User: The target is an NAD-dependent epimerase/dehydratase family protein from Antarcticimicrobium luteum.

Target sequence: MSNYNRNLIHEASILRVTNTYRVGQAIKPGFGVIPTLVNALRTGDSFKIFGSGNMQRDYVNVVDVQRAIAAAIDAGGAGVVNIGTGRGTSINELIAEVQELSGRTLNVEYVEADKNEPTYYQLDISRAENALGWKPTVSLREGLTQILGMADLL

Starting nanobody: DVQLVESGGGLVNPGGSLRLSCAASGRTSSIGIMGWFRQAPGKEREFVVAINSRGYTEDAVSLEGRFTISRDNAKNTVYLQINSLRPEDTAVYYCASAQGPFYGDVHDADDFDYWGQGTLVTVSS

In silico complex, binder last:
Amino acid sequence: MSNYNRNLIHEASILRVTNTYRVGQAIKPGFGVIPTLVNALRTGDSFKIFGSGNMQRDYVNVVDVQRAIAAAIDAGGAGVVNIGTGRGTSINELIAEVQELSGRTLNVEYVEADKNEPTYYQLDISRAENALGWKPTVSLREGLTQILGMADLL
Amino acid sequence: DVQLVESGGGLVNPGGSLRLSCAASGRTSSIGIMGWFRQAPGKEREFVVAINSRGYTEDAVSLEGRFTISRDNAKNTVYLQINSLRPEDTAVYYCASAQGPFYGDVHDADDFDYWGQGTLVTVSS
Repeated sequence: MSNYNRNLIHEASILRVTNTYRVGQAIKPGFGVIPTLVNALRTGDSFKIFGSGNMQRDYVNVVDVQRAIAAAIDAGGAGVVNIGTGRGTSINELIAEVQELSGRTLNVEYVEADKNEPTYYQLDISRAENALGWKPTVSLREGLTQILGMADLL
Repeated sequence: DVQLVESGGGLVNPGGSLRLSCAASGRTSSIGIMGWFRQAPGKEREFVVAINSRGYTEDAVSLEGRFTISRDNAKNTVYLQINSLRPEDTAVYYCASAQGPFYGDVHDADDFDYWGQGTLVTVSS
């Protein structure tokens, strides 16, 4: 019944795009995890996790989303296609990655939450390859490295 | 838990303006984000605008800046100002909130914890 669609529609193609991030996006703490992590690294502010931090999301770079849009236009119709990396990353894993890349330690605080969320997530992106000839080219580590570099946190 | 109650919907002429309100009650001290979605008949619920506890805002680019959000912290209320109304703005407008820093995607309704019942805005054609 419900249709979970992030609204990249061209002709008969619907692109279901996961959590998109962009190198150079504005730092608005409390709007998205990556900007909030960057702010916490700069300021030493507490980084709060509501729950265990084990829920996974698939973070896809906007450059790859733009490539998927172009591929869908060229294909002329592919049905419903998932656009993502095919790899789930938890907040805990994201924290570990940015700490490793930056050489800095975040002040992490876990806060109790009422949510009951699955801890595993893997998006099936095989149709993007089969129907569009598309696959991701930017890993999350590469994207985070670029973001931290632009924020002078490497 | 958090309860959200929208008000201010109604019938308006094209080109007009309308101000919607969303009052929050319950466990409001840890609300990290409040925002507005809308759902036109036969369409999916779509993101309109949001404001977080630090006062930063995000709005849907497709709406061309005609929708602005503000917050009255003393009243735990957010307002949606809708300007230059068009017939395609006809929809049920929903208030939504989430606890704590918002790490999700504002376009993903599943990343919001609590929802109001909605208020109808009709723009005459």

Expert: Every structure here is computed, and every verdict on binding comes from a prediction rather than a measurement.

User: Numbering each chain sequentially, what do the nanobody mutations Ile33Val in CDR1 and Phe102Gly in CDR3 do in round one?

Expert: The pair ranks worse, so the starting design remains the template. Valine packs on target Phe31 as isoleucine does, but position 102 loses its backbone hydrogen bond to target Gly32. Glycine may leave the loop too flexible to hold that bond, though the mutations are not separated here.

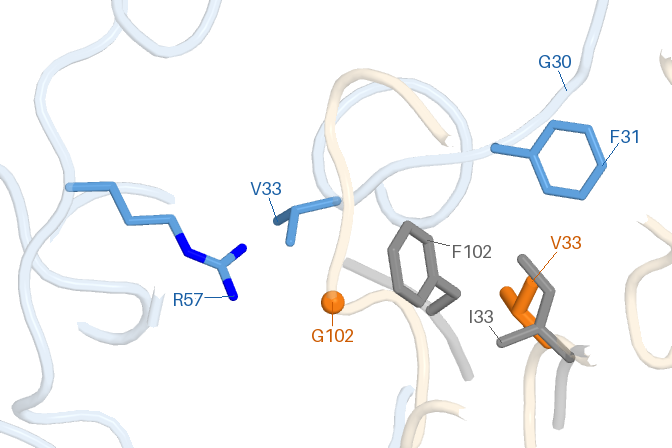
Phe102Gly and Ile33Val near target Gly30, Phe31, Val33 and Arg57, with old side chains gray, new ones orange and target residues blue. Throughout, dashed lines are the polar contacts of just the one model drawn; the text follows the consensus of the predictions, so the two can differ.

User: What about Gly104Ser in CDR3?

Expert: It is disfavored by the calculation and is dropped. Glycine only grazes target Gly32 and Arg57, whereas serine hydrogen-bonds to Arg57. Other bonds form nearby, but binder Phe102 loses its backbone bond to target Gly32, suggesting that the loop rearranges at a net cost.

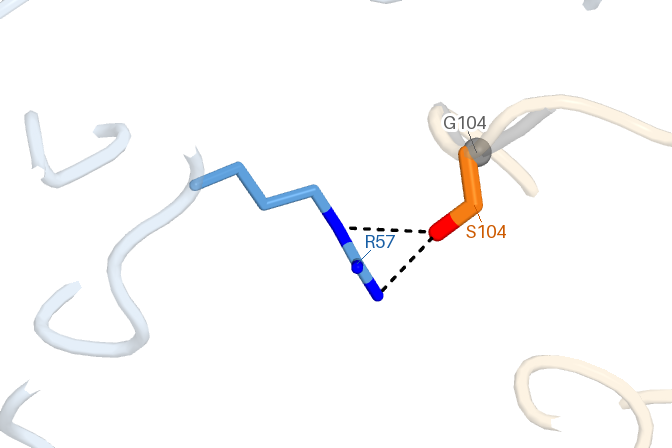
Gly104Ser beside target Arg57.

User: And Ile33Pro with Tyr103Asp?

Expert: These are predicted to impair binding severely, and the nanobody can no longer be placed with confidence. In the template, CDR3's Tyr103 lies against target Val33, Thr36, Phe47, Lys48 and Ile91 and hydrogen-bonds to the Lys48 backbone. A short, charged aspartate seems ill suited to that largely nonpolar site, while proline could distort the binder backbone near target Phe31. Either might be responsible.

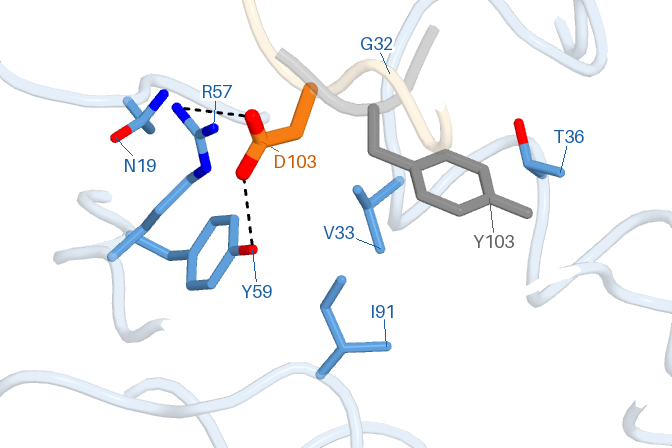
Tyr103Asp with target residues including Gly32, Val33, Thr36 and Ile91.

User: How do Phe102Gln and Asp111Glu fare, both in CDR3?

Expert: Together they are expected to enhance affinity, and they become the template. Gln102 keeps the backbone bond to target Gly32 and adds one to Gly30, while the longer Glu111 preserves the salt bridge with target Arg57. Binder Gln99 also picks up contacts with target Phe50, Glu112 and Ala113. The credit cannot be divided between the mutations.

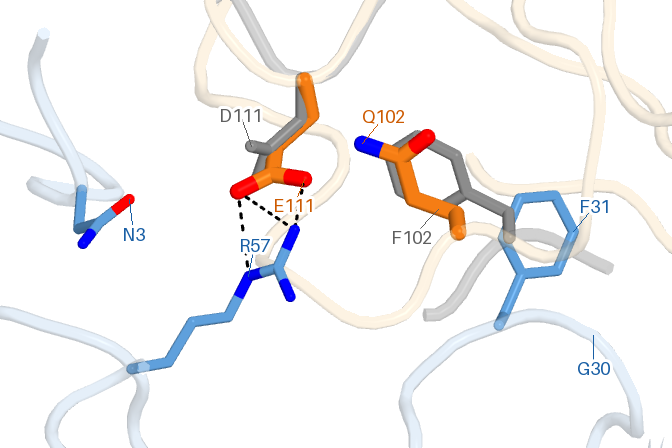
Phe102Gln and Asp111Glu with target Asn3, Gly30, Phe31 and Arg57.

User: What happens with Glu58Lys in CDR2 and His107Glu in CDR3?

Expert: This variant ranks far worse and is set aside. Lys58 still touches target Phe31, but the glutamate's salt bridge to target Lys28 is gone, and a like charge takes its place. Position 107 goes from no stable contact to merely brushing target Asn5. The lost bridge is a plausible cause, though it is not tested alone.

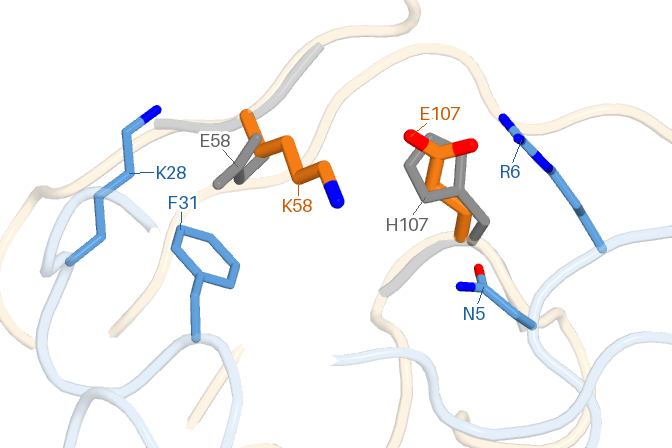
Glu58Lys and His107Glu with target Asn5, Arg6, Lys28 and Phe31.

User: Suppose CDR1 takes Ser30Lys and CDR3 takes Gln102Val?

Expert: The calculation favors the combination, and both carry forward. Ser30 hardly reaches target Asp114, whereas the long lysine rests against target Phe50 and hydrogen-bonds to the backbone of target Glu112. Val102 keeps the backbone bonds to target Gly30 and Gly32, and its branched side chain may help hold that conformation. The pair gains even though binder Arg27 loses its salt bridge with target Asp114.

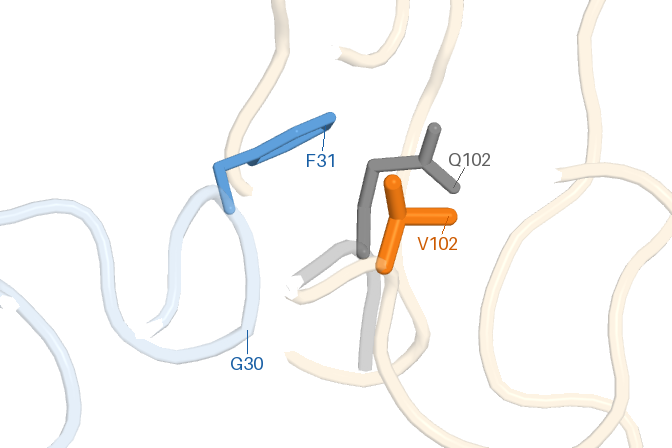
Gln102Val beside target Gly30 and Phe31.

User: What does Ile33Val do alone on this template?

Expert: It is predicted to stabilize the complex and joins the template. Both side chains sit against target Phe31, so the contacts do not explain the gain; the smaller one may simply fit more easily. This also points to Phe102Gly as the liability in round one, although the background now differs.

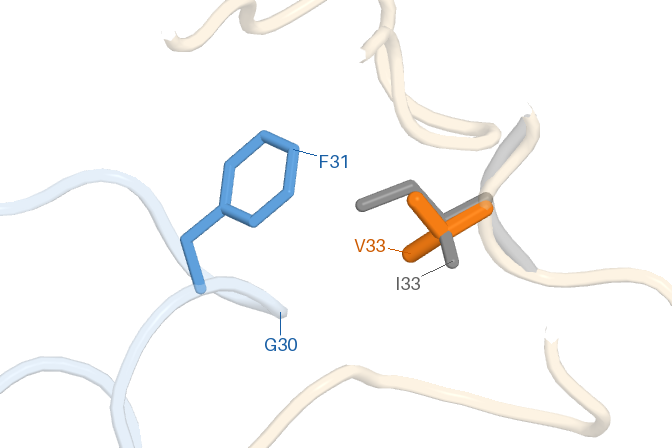
Ile33Val next to target Gly30 and Phe31.

User: How about Asp110His in CDR3?

Expert: A large reduction in affinity is expected, so aspartate stays. It has no persistent target contact, and histidine only skims target Val17, Thr18 and Asn19. Elsewhere, binder Arg27 regains its bridge to target Asp114, but binder Lys30 leaves target Phe50 and binder Arg54 loses a salt bridge with target Asp45. The effect seems indirect, perhaps through the shape of CDR3.

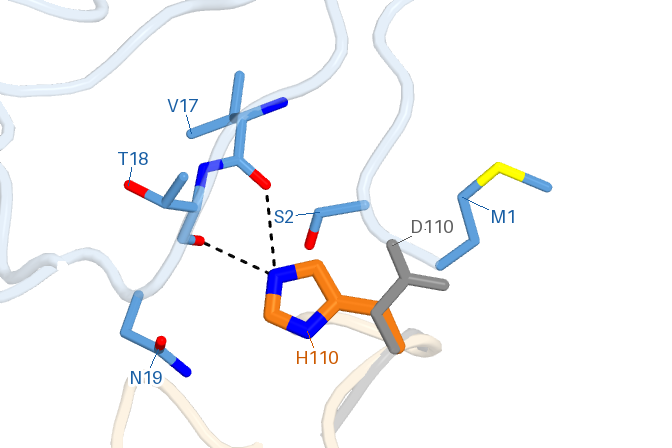
Asp110His near target Val17, Thr18 and Asn19, with the old binder laid onto the new pose.

User: And Lys30Ser together with Val102Ile?

Expert: The ranking is essentially unchanged, and the template stands. Serine gives up the lysine's bond to target Glu112 and most of its contact with target Phe50. Isoleucine, branched like valine, keeps the backbone bonds to target Gly30 and Gly32. Either the lysine's contacts matter little or isoleucine offsets their loss.

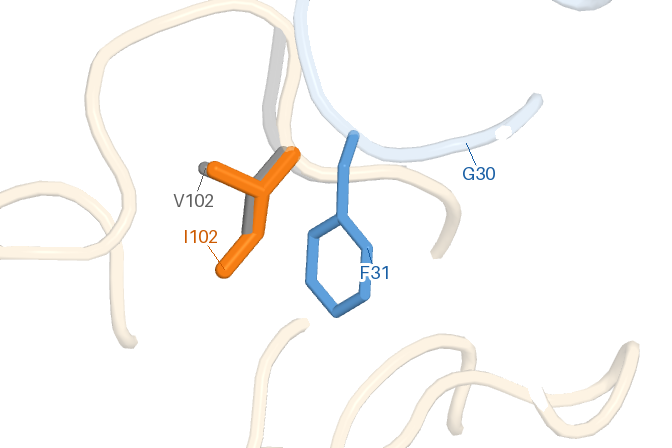
Val102Ile beside target Gly30 and Phe31.

User: What comes of Tyr56Pro in CDR2 with Asp110Asn in CDR3?

Expert: They are predicted to destabilize the complex and are not kept. The tyrosine ring covers target Lys28, Pro29 and Phe31, while proline makes no lasting contact. Neighboring binder residues Asn52 and Arg54 also let go of target Pro29. Asn110 gains a backbone bond to target Asn116, where aspartate has none. The loosening of CDR2 is the likelier cause, but position 110 may contribute.

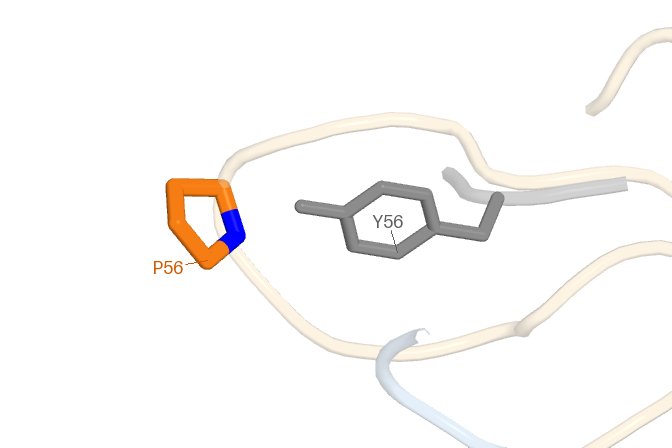
Tyr56Pro, with the old binder laid onto the new pose and no target residue close enough to draw.

User: What about His107Arg and Phe112Tyr, both in CDR3?

Expert: The calculation strongly disfavors them, leaving the template as it is. By this stage His107 lies against target Arg6 and hydrogen-bonds to it. Arginine loses that contact, plausibly through repulsion between like charges, and binder Ala50 also comes off target Phe31. Neither residue at binder position 112 holds on to the target, though the added hydroxyl could affect the loop itself.

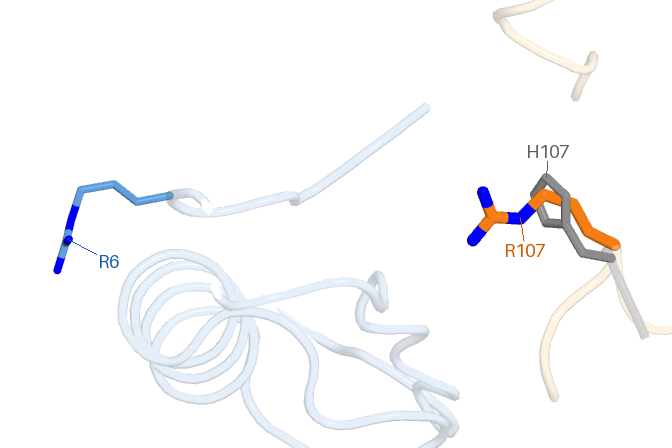
His107Arg with target Arg6.

User: How does Pro101Thr in CDR3 turn out?

Expert: It ranks much worse, so proline is retained. Proline nestles against target Gly30 and Phe50, while threonine keeps only Gly30, and binder Tyr103 slips off target Thr36. The rigid ring probably both supplies nonpolar surface and positions the residues that follow it.

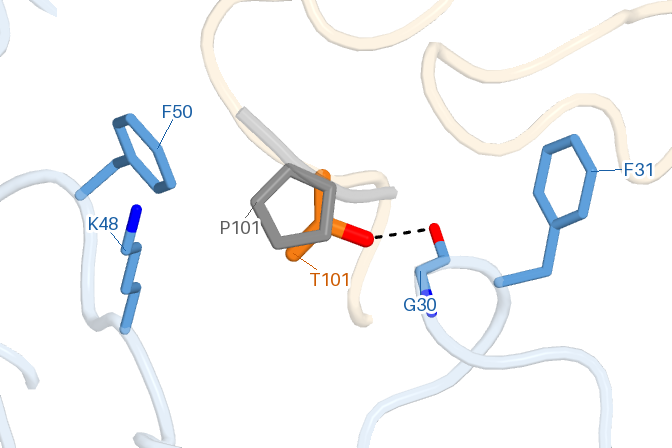
Pro101Thr with target Gly30, Phe31, Lys48 and Phe50.

User: And Lys30Gly in CDR1?

Expert: Binding is predicted to be sharply impaired, and lysine stays. Glycine loses the bond to the target Glu112 backbone and scarcely reaches target Phe50, while binder Gln99 loses its bond to the target Asp114 backbone. Serine, paired with Ile102, gives up the same lysine contacts without a penalty, so extra flexibility in CDR1 may be what sets glycine apart.

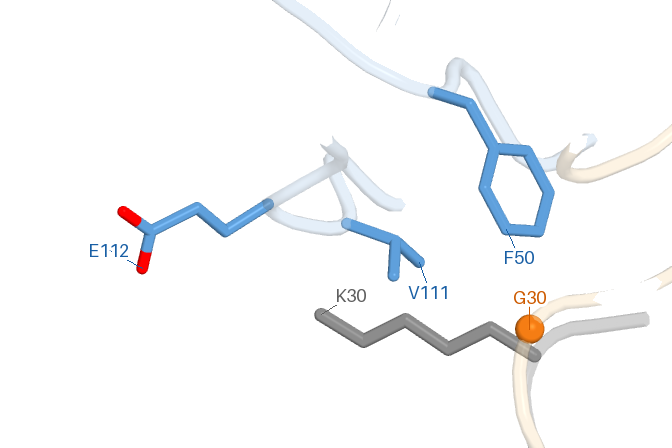
Lys30Gly with target Phe50, Val111 and Glu112.

User: What do Ile51Phe in CDR2 and Gly100Glu in CDR3 do?

Expert: They are expected to reduce affinity greatly and are discarded. Position 51 has only marginal contact with target Phe31 either way. Gly100 lies just within reach of target Phe50, whereas glutamate presses on target Gly30, and binder Lys30 trades Phe50 and Glu112 for a salt bridge with target Asp114. Crowding at position 100 could explain this, but the larger phenylalanine might also disturb the nanobody's own packing.

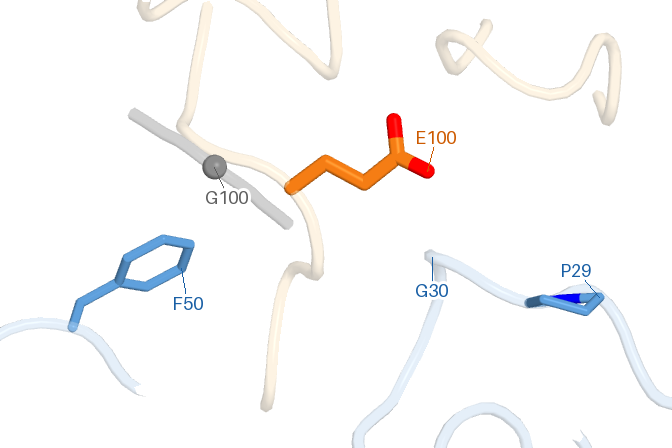
Gly100Glu with target Pro29, Gly30 and Phe50.

User: And Tyr56Gln with Pro101Ile?

Expert: This pair is heavily disfavored by the calculation and is not adopted. Of the tyrosine's partners on the target, Gln56 keeps Phe31 but loses Lys28 and Pro29. Ile101 moves from target Gly30 and Phe50 to Phe31 and Gly32. The whole nanobody shifts, and its Val33 leaves target Phe31. Both rings probably help set the pose, though their shares cannot be separated.

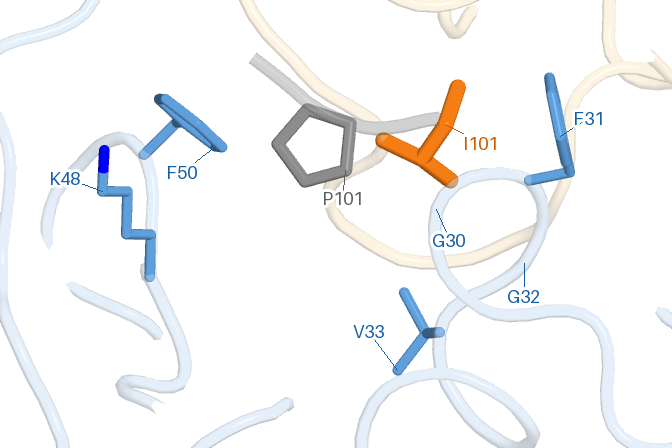
Pro101Ile with target residues including Gly30, Phe31, Gly32 and Phe50.

User: Which design comes out best, and what does this target want from a binder?

Expert: The template from round seven, carrying Ser30Lys, Ile33Val, Phe102Val and Asp111Glu, ranks far better than the start and has a confidently predicted interface.

Final nanobody: DVQLVESGGGLVNPGGSLRLSCAASGRTSKIGVMGWFRQAPGKEREFVVAINSRGYTEDAVSLEGRFTISRDNAKNTVYLQINSLRPEDTAVYYCASAQGPVYGDVHDADEFDYWGQGTLVTVSS

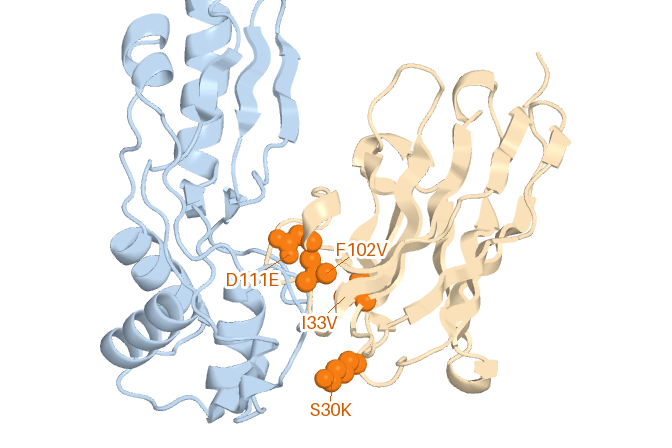
The whole final complex, with the target pale blue, the binder pale orange and side chains that differ from the start as orange spheres.

The predictions favor a binder that grips the target loop from Lys28 to Gly32. Binder Val33, Ala50, Asn52, Tyr56 and Val106 surround target Phe31, with valine preferred over isoleucine at 33 and the aromatic ring apparently useful at 56. In CDR3, they favor proline at 101 against target Phe50, a residue such as valine or isoleucine at 102 that keeps the backbone bonds, and tyrosine at 103 against target Val33, Thr36, Phe47 and Ile91.

Around this core, the best-ranked design sets acidic Glu58, Glu111 and Asp113 against target Lys28, Arg57 and Lys115, Arg54 against target Asp45, and His107 against target Arg6. Lysine suits binder position 30, though serine serves alongside Ile102.

The predictions argue against glycine at binder position 30 and against replacing Pro101, Gly104 or Asp110, even though Gly104 and Asp110 make little direct contact. With less certainty, since these come from paired mutations, they also discourage glycine at 102, a bulky acid at 100, aspartate at 103, and positive charges facing target Lys28 or Arg6.